# Mutations in a nanobody against a DUF86 domain-containing protein

The target was a DUF86 domain-containing protein from Massilia.

Target sequence: MSSPVLKAKSRIADALNAVDLVEQRLKNVSQSTLAGESILLDACAYRIGVIGEAISYAKTFAPTVFAKNAPRSFSWDEVVALRNHLYHDYNMVTAQAVLMFAKSLAELRLALANAQGAL

Starting nanobody, numbered sequentially along the chain: QVQLQESGGGLVQPGGSLRLSCAASGRTSSSYAMSWFRQAPGKEREFVAVADLGSSTTFYADSVQGRFTVSRDDAKNTVYLQMNSLKPEDTAVYYCAISPRFNLGNTYDYWGQGTQVTVSA

Predicted complex (target, then binder):
Amino acid sequence: MSSPVLKAKSRIADALNAVDLVEQRLKNVSQSTLAGESILLDACAYRIGVIGEAISYAKTFAPTVFAKNAPRSFSWDEVVALRNHLYHDYNMVTAQAVLMFAKSLAELRLALANAQGAL
Amino acid sequence: QVQLQESGGGLVQPGGSLRLSCAASGRTSSSYAMSWFRQAPGKEREFVAVADLGSSTTFYADSVQGRFTVSRDDAKNTVYLQMNSLKPEDTAVYYCAISPRFNLGNTYDYWGQGTQVTVSA
Repeated sequence: MSSPVLKAKSRIADALNAVDLVEQRLKNVSQSTLAGESILLDACAYRIGVIGEAISYAKTFAPTVFAKNAPRSFSWDEVVALRNHLYHDYNMVTAQAVLMFAKSLAELRLALANAQGAL
Repeated sequence: QVQLQESGGGLVQPGGSLRLSCAASGRTSSSYAMSWFRQAPGKEREFVAVADLGSSTTFYADSVQGRFTVSRDDAKNTVYLQMNSLKPEDTAVYYCAISPRFNLGNTYDYWGQGTQVTVSA
């Protein structure tokens, strides 16, 4: 049975890997290109869901560490909610929404790295 | 219970400018984004721009990048769309909408009634 610290580290690593994959997949991709590439859009949406799920679990194992290392521009709860948006409704994920979230990935990576270092 | 009111539309010549406003009233969550959409006659509604109300983050459709700018006045709960270098293809009814700030789908909680922009000689 892993300790809470080890479980939190594992989930942070999952989130960081998903952040890297979304950034890599969206490099030099315009909104019109992404809107026409349903496989790429779905792959990014899946990894965004992984980010939300991984943070949700990591917070349960290390709540004080996450509270002290929250992003400046948004909350951990807002990122966790991304998972719910992906499973919740009858609307398709849109290219503009994915690209808008992608603009927050640098700050999110920094916050995750800070939380990781504080464990 | 949010009400959105767009204003600032009108008739303008190609190359001209307009500034649209979207004023929000009523109770909003502390974490939302305001978006602009447009719909030309006989076409589907399309995304134009979005401003995150918690940060300076904005995003634009490819067709308006570099010509349109979103900005906001938090004291007035108002978002603006500055439209420069207008083209006839920008002719549409422009709508604002509110959603959670990290909204991945086309689920928008509230919509305004729209303001007409017409670009013609």

All structures and effects on binding were computed, not measured, and reflect how a structure prediction model judged the interface.

## Thr57 to Trp and Leu104 to Glu

The starting nanobody had no reliable pose, so neither Thr57 in CDR2 nor Leu104 in CDR3 had known contacts. With tryptophan and glutamate in their places, the mutant scored below the start. It could not be placed reliably either, leaving the loss unexplained.

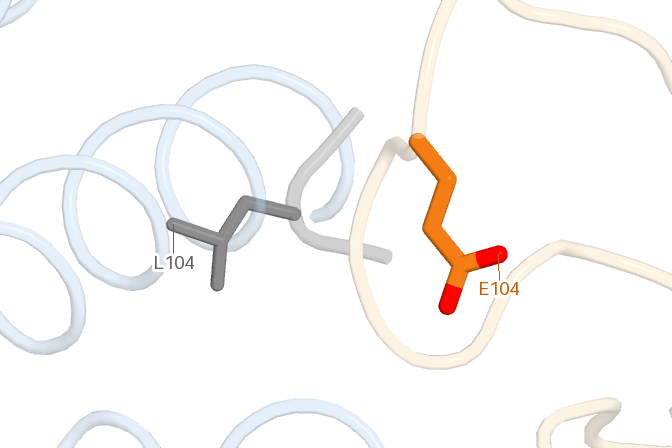
Leu104 to Glu, with the old side chain gray and the new one orange; target residues, blue in other close-ups, are too distant to appear. Here and below, any dashes link polar atoms that lie close in one sampled model; the discussion ignores those that don't recur across predictions.

## Arg101 to Gly and Thr107 to Arg

These mutations moved an arginine along CDR3, between positions without established partners. The predicted effect was negative. No dependable binding mode emerged to suggest why.

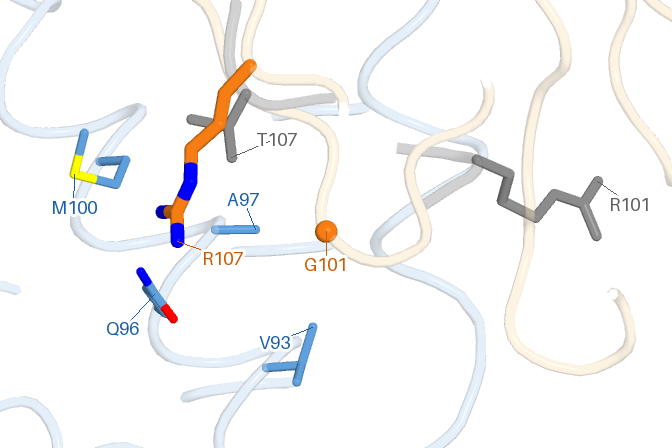
Arg101 to Gly and Thr107 to Arg, with target Val93, Gln96, Ala97 and Met100.

## Ser55 to Glu and Tyr108 to Asn

CDR2 gained an acid and CDR3 gave up an aromatic ring, again at sites with undefined contacts. Predicted affinity fell. The pose remained uncertain, and neither mutation could be singled out.

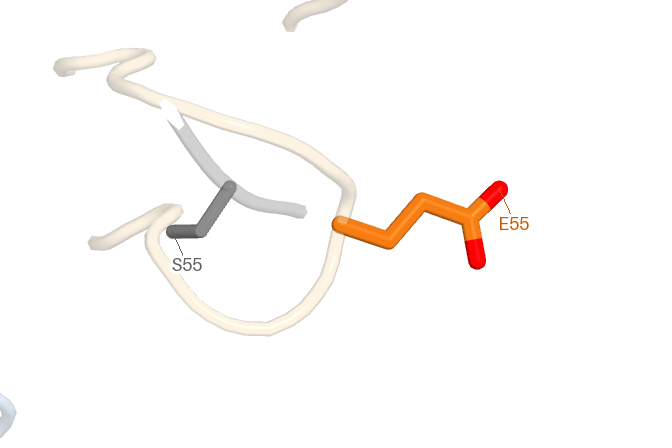
Ser55 to Glu, with no target residue near enough to be drawn.

## Leu104 to Asp

Leu104 in CDR3, still without an assigned partner, became a short, charged aspartate. This was computed to be unfavorable, and the start remained the current lead. Although no clear pose formed, both acids tried here had accompanied losses, suggesting a preference for a nonpolar side chain.

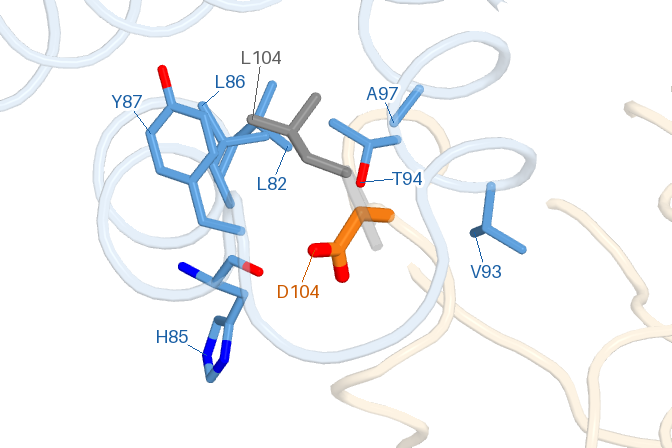
Leu104 to Asp, with target Leu82, His85, Leu86 and Ala97.

## Ser55 to Lys

Ser55 in CDR2, whose contacts were unknown, became a long, positively charged lysine. Predicted affinity rose, and the mutant became the current lead. The nanobody now had a defined pose, with Lys55 resting against target Ser73 and hydrogen bonding to target Ser104. Its reach may have helped settle the nanobody at this stage.

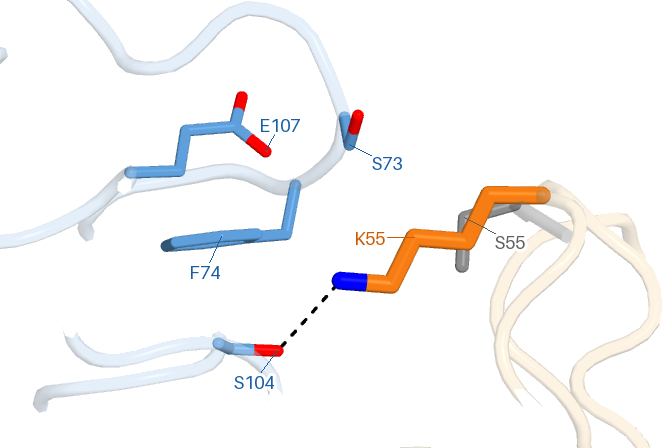
Ser55 to Lys, with target Ser73, Phe74, Ser104 and Glu107.

## Thr28 to Ile, Thr57 to Ser and Pro100 to Gly

Of the three residues replaced, Thr57 lay against target Met100 and Lys103, while Thr28 in CDR1 and Pro100 in CDR3 made no persistent contact. The result was a predicted loss. The pose became uncertain, perhaps because serine lacked threonine's methyl group or glycine loosened CDR3.

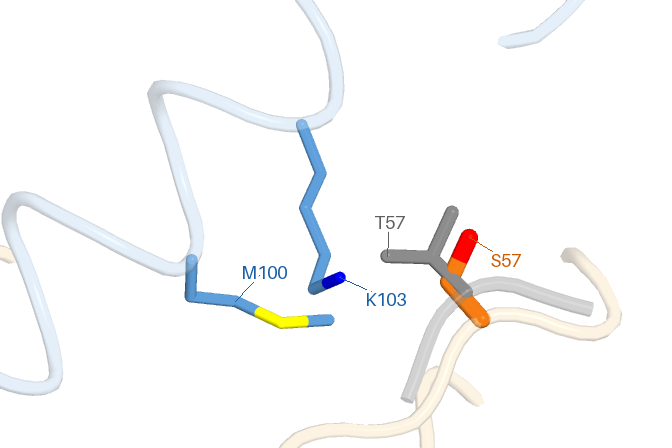
Thr57 to Ser, with target Met100 and Lys103.

## Asp52 to Asn and Gly105 to Arg

Before these mutations, Asp52 in CDR2 grazed target Met100, and Gly105 in CDR3 skimmed target Met92, Val93, Thr94 and Ala97. The predicted effect was positive, and both were kept.

Asn52 still only brushed Met100, but Arg105 packed against target His85 and Asp89, forming a salt bridge with the latter. Nanobody Arg101 gained a hydrogen bond to the backbone of target Ser73, while nanobody Phe102 lost its packing against target Val79. The new charge pair may have helped, though the mutations were not tested separately.

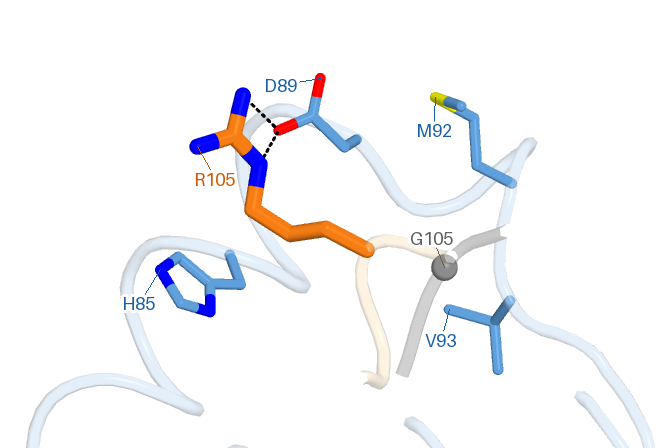
Gly105 to Arg, with target His85, Asp89, Met92 and Val93.

## Arg101 to Gly

This mutation removed an arginine that hydrogen bonded to the backbone of target Ser73, leaned on target Phe74 and formed a salt bridge with target Glu78. Predicted affinity fell sharply. No reliable pose remained, suggesting that Arg101 anchored this arrangement of CDR3.

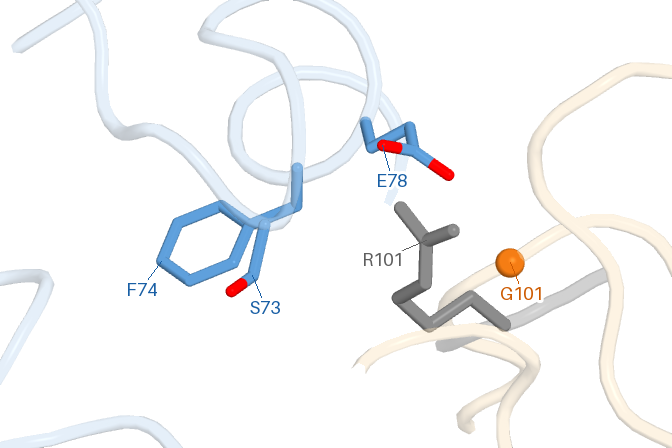
Arg101 to Gly, with target Ser73, Phe74 and Glu78.

## Val50 to Ser and Arg101 to Lys

Serine replaced Val50, a CDR2 residue touching target Met100, and lysine replaced the arginine engaging target Ser73, Phe74 and Glu78. The mutant scored below the current lead. Ser50 scarcely reached Met100, and Lys101 kept the bond to Ser73 without the packing or salt bridge. Positive charge alone apparently could not reproduce arginine's contacts, though either mutation could have caused the loss.

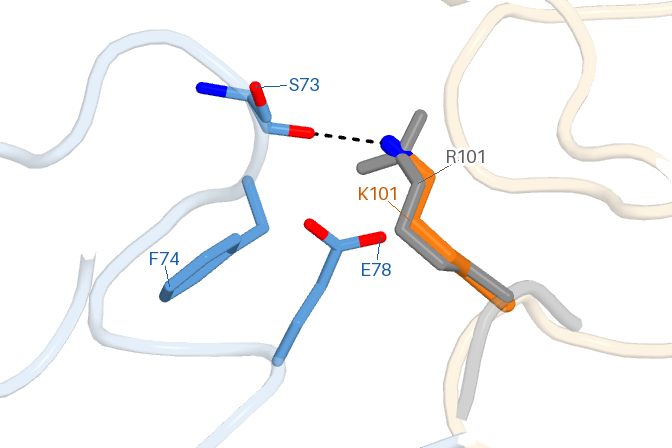
Arg101 to Lys, with target Ser73, Phe74 and Glu78.

## Arg101 to Lys, Phe102 to Thr and Asn106 to Leu

The same lysine mutation was combined with two others in CDR3. Phe102 had nestled among target Phe74, Glu78, Leu82, Phe101 and Ser104, and Asn106 against target Met92 and Thr94. A large predicted loss followed. The pose was unresolved, plausibly in part because threonine could not fill the aromatic ring's space.

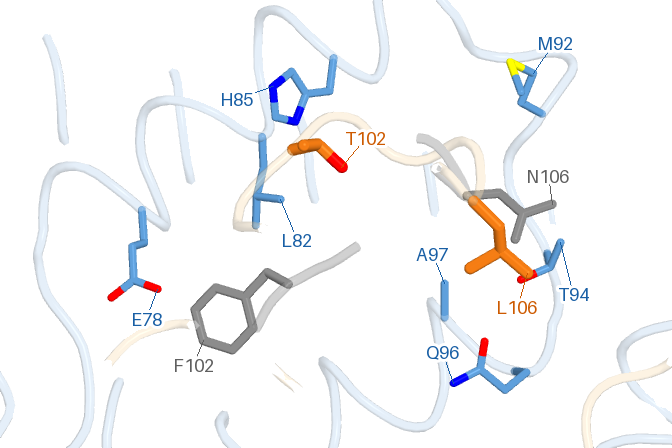
Phe102 to Thr and Asn106 to Leu, with target Glu78, Leu82, Met92 and Thr94.

## Leu104 to Gly and Tyr108 to Phe

Glycine replaced Leu104, which occupied a hydrophobic patch of target Ile48, Leu82, Leu86, Ala97 and Val98. Tyr108, in faint contact with target Gln96, lost its hydroxyl. The pair was computed to be strongly unfavorable. The nanobody no longer docked convincingly, more likely through removal of the leucine than of the peripheral hydroxyl.

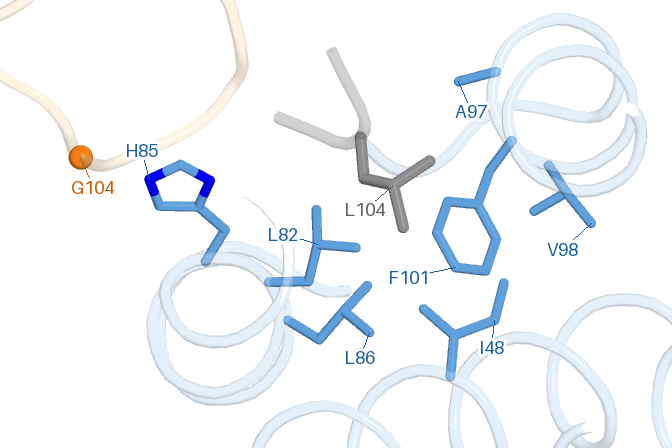
Leu104 to Gly, with target Ile48, Leu82, Leu86, Ala97 and Val98.

## Ser31 to Thr and Arg105 to Pro

These mutations altered Ser31 in CDR1, which just reached target Glu78, and Arg105, the partner of target His85 and Asp89. The mutant scored far below the current lead. Its placement was uncertain; besides removing a salt bridge, proline may have distorted the CDR3 backbone.

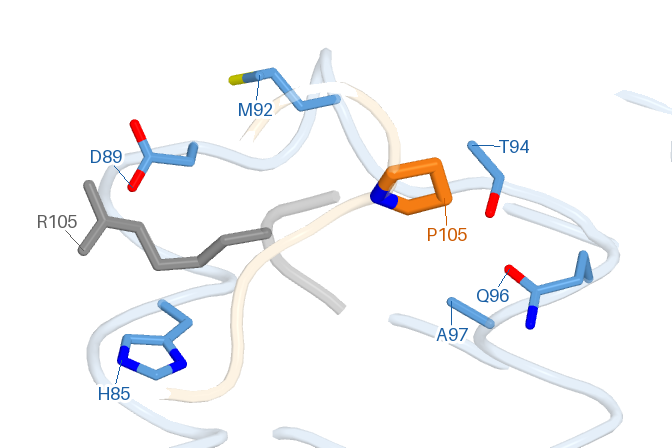
Arg105 to Pro, with target His85, Asp89 and Met92.

## Phe102 to Tyr and Leu104 to Gly

Phe102 gained a hydroxyl beside target Phe74, Leu82 and Phe101, while the Leu104 side chain was removed from its hydrophobic patch. The predicted effect was strongly negative, and no trustworthy pose remained. Since Gly104 had already accompanied a large loss, this said little about tyrosine itself.

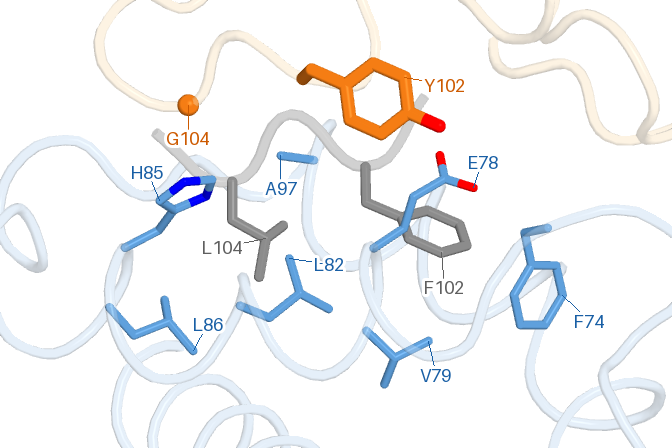
Phe102 to Tyr and Leu104 to Gly, with target Phe74, Glu78, Leu82 and Leu86.

## Lys55 to Ser and Thr57 to Ile

Lys55, by now only grazing target Ser73, reverted to serine, and Thr57, against target Met100 and Lys103, became isoleucine. This gave a predicted gain, and both mutations were carried forward. Each position kept its partners, and nanobody Asn52 settled more closely against Met100. Isoleucine probably suited the methionine and the hydrocarbon stem of Lys103, while Lys55 appeared to have become dispensable.

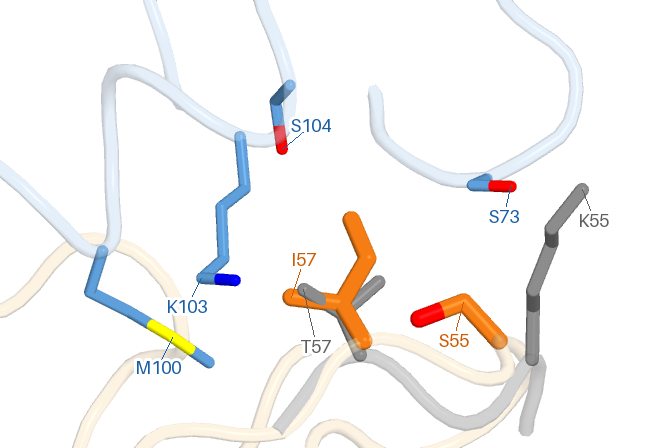
Lys55 to Ser and Thr57 to Ile, with target Ser73, Met100, Lys103 and Ser104.

## Arg101 to Gly, Asn103 to Leu and Arg105 to Pro

Both CDR3 arginines, salt-bridged to target Glu78 and Asp89 respectively, were replaced along with Asn103, which lightly touched target Ala97. Predicted affinity fell.

The pose shifted, with Leu103 packing against target Phe74, Glu78, Val79 and Phe101. The backbones of nanobody Phe102 and Leu103 hydrogen bonded to Glu78, which Gly101 hardly touched. Pro105 and Phe102 met target Met100, while nanobody Asn52 and Ile57 left it, Asn52 moving against target Ser73. Nanobody Phe59 lost its packing with target Gln31. Leucine seemed to offer an alternative anchor, but not enough to offset the other changes.

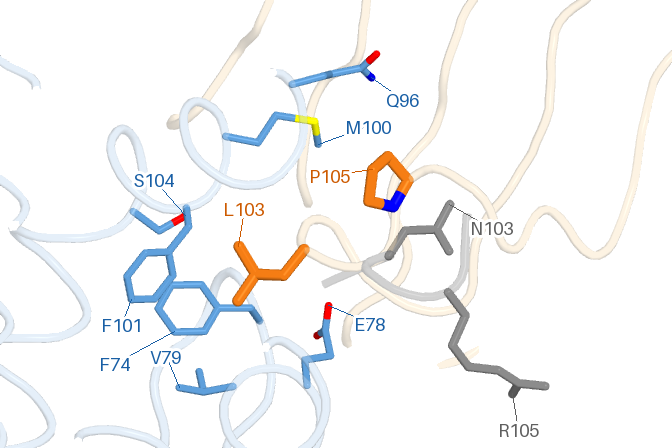
Asn103 to Leu and Arg105 to Pro, with target Phe74, Glu78, Met100 and Phe101.

## Ile57 to Asn and Arg105 to Ala

Ile57, against target Met100 and Lys103, was made polar, and Arg105, against target His85 and Asp89, was shortened. Predicted affinity was essentially unchanged, and the current lead was retained. Asn57 only skimmed target Met100, Lys103 and Ser104, and Ala105 brushed target Met92. These sparser contacts did not explain the tie, which suggested that the Asp89 salt bridge was not essential.

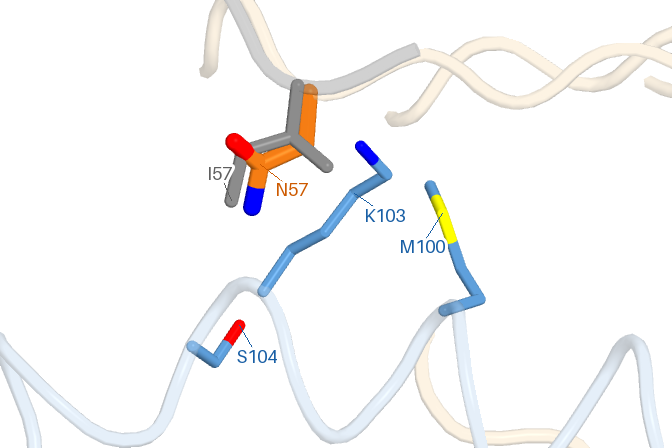
Ile57 to Asn, with target Met100, Lys103 and Ser104.

## Gly54 to Lys, Arg101 to Gly and Asn103 to Leu

Among the residues mutated here, Gly54 in CDR2 had no consistent partner, Arg101 held target Ser73, Phe74 and Glu78, and Asn103 grazed target Ala97. The mutant scored above the current lead and replaced it.

The pose shifted. Leu103 lay against target Phe74, Glu78 and Phe101, its backbone hydrogen bonding to Glu78, which Gly101 scarcely reached. Lys54 met target Arg72 through packing and a backbone hydrogen bond. Nanobody Tyr32 settled against target Ser73 and Phe74, and Asn52 traded target Met100 for a bond to the Ser73 backbone. Ile57 lost its packing against target Met100 and Lys103.

Leu103 probably took over the anchoring role of Arg101. The earlier mutant carrying Gly101 and Leu103 had lacked Lys54 and included Pro105, so either difference could explain their opposite outcomes.

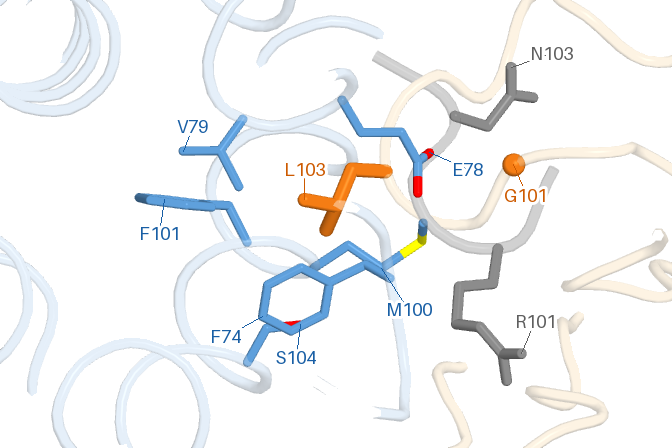
Asn103 to Leu and Arg101 to Gly, with target Phe74, Glu78, Val79 and Phe101.

## Ser55 to Tyr, Thr58 to Tyr and Leu103 to Lys

In CDR2, tyrosines replaced Ser55, hydrogen bonded to target Ser73, and Thr58, in marginal contact with target Lys103. Nanobody Leu103, beside target Phe74, Glu78 and Phe101, became lysine. The predicted loss was large, and the pose became indeterminate. A charge among the target's phenylalanines was a likely cause, although the bulky tyrosines may have contributed.

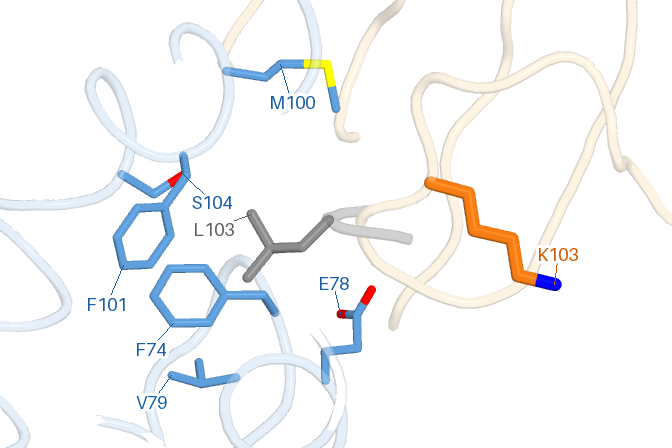
Leu103 to Lys, with target Phe74, Glu78, Val79 and Phe101.

## Gly101 to Arg

Gly101, which only brushed target Glu78, reverted to arginine. The predicted effect was about neutral, so glycine stayed. Arg101 packed against Glu78 without regaining its salt bridge, and nanobody Arg105 lost its packing with target Met100. The shifted pose apparently had little need for arginine at 101.

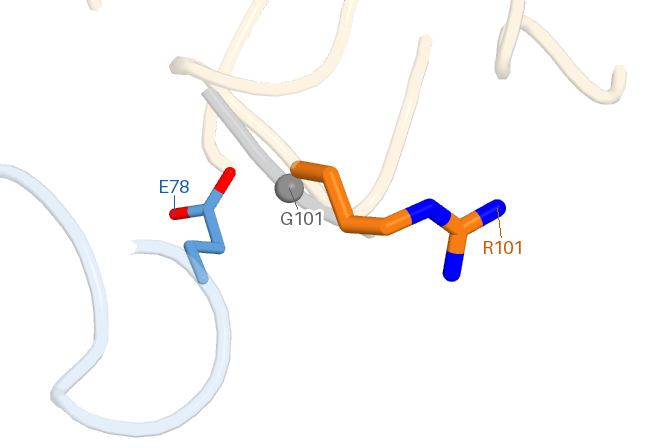
Gly101 to Arg, with target Glu78.

## The final design and what the predictions favored

The best design combined Asp52 to Asn, Gly54 to Lys, Thr57 to Ile, Arg101 to Gly, Asn103 to Leu and Gly105 to Arg. It scored far above the start and had a confidently predicted interface.

Final sequence: QVQLQESGGGLVQPGGSLRLSCAASGRTSSSYAMSWFRQAPGKEREFVAVANLKSSITFYADSVQGRFTVSRDDAKNTVYLQMNSLKPEDTAVYYCAISPGFLLRNTYDYWGQGTQVTVSA

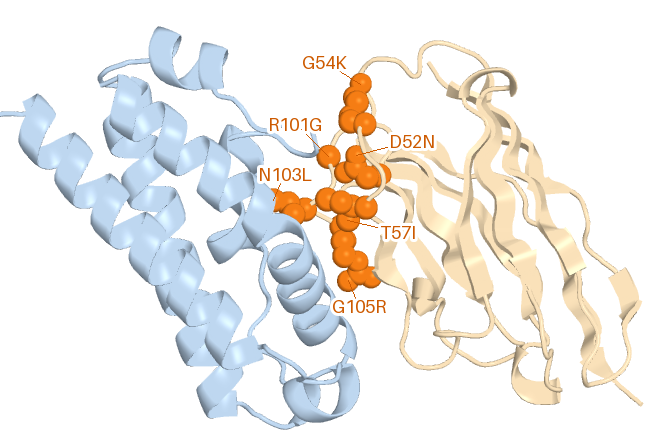
The final complex, with the target pale blue, the nanobody pale orange and side chains that differ from the start as orange spheres.

The predictions favored a hydrophobic stretch of CDR3 whose backbone could hydrogen bond to target Glu78, as Phe102, Leu103 and Leu104 all did. Phe102 covered target Met100, Leu103 met target Phe74 and Phe101, and Leu104 lay along target Ala81, Leu82 and His85. Arg105 added a hydrogen bond to target Gln96 and packing against target Ala97 and Met100.

Around this core, the modelled interface paired polar CDR2 residues with a target loop: Asn52 and Ser55 bonded to its Ser73 and Lys54 to its Arg72, with Tyr32 of CDR1 packed alongside. Nonpolar Phe47, Val50 and Phe59 of the nanobody covered the target helix bearing Gln96 and Met100, and framework Tyr60 and Asp62 hydrogen bonded to target Gln31. Most of these last contacts were never tested by mutation.

The predictions disfavored acids or glycine at nanobody position 104, lysine at 103, proline at 105 and small polar residues at 50 and 102, although only Asp104 was tested alone. Arginine at 101 was favored until the pose shifted and Leu103 reached the target's aromatic patch, after which glycine served about as well.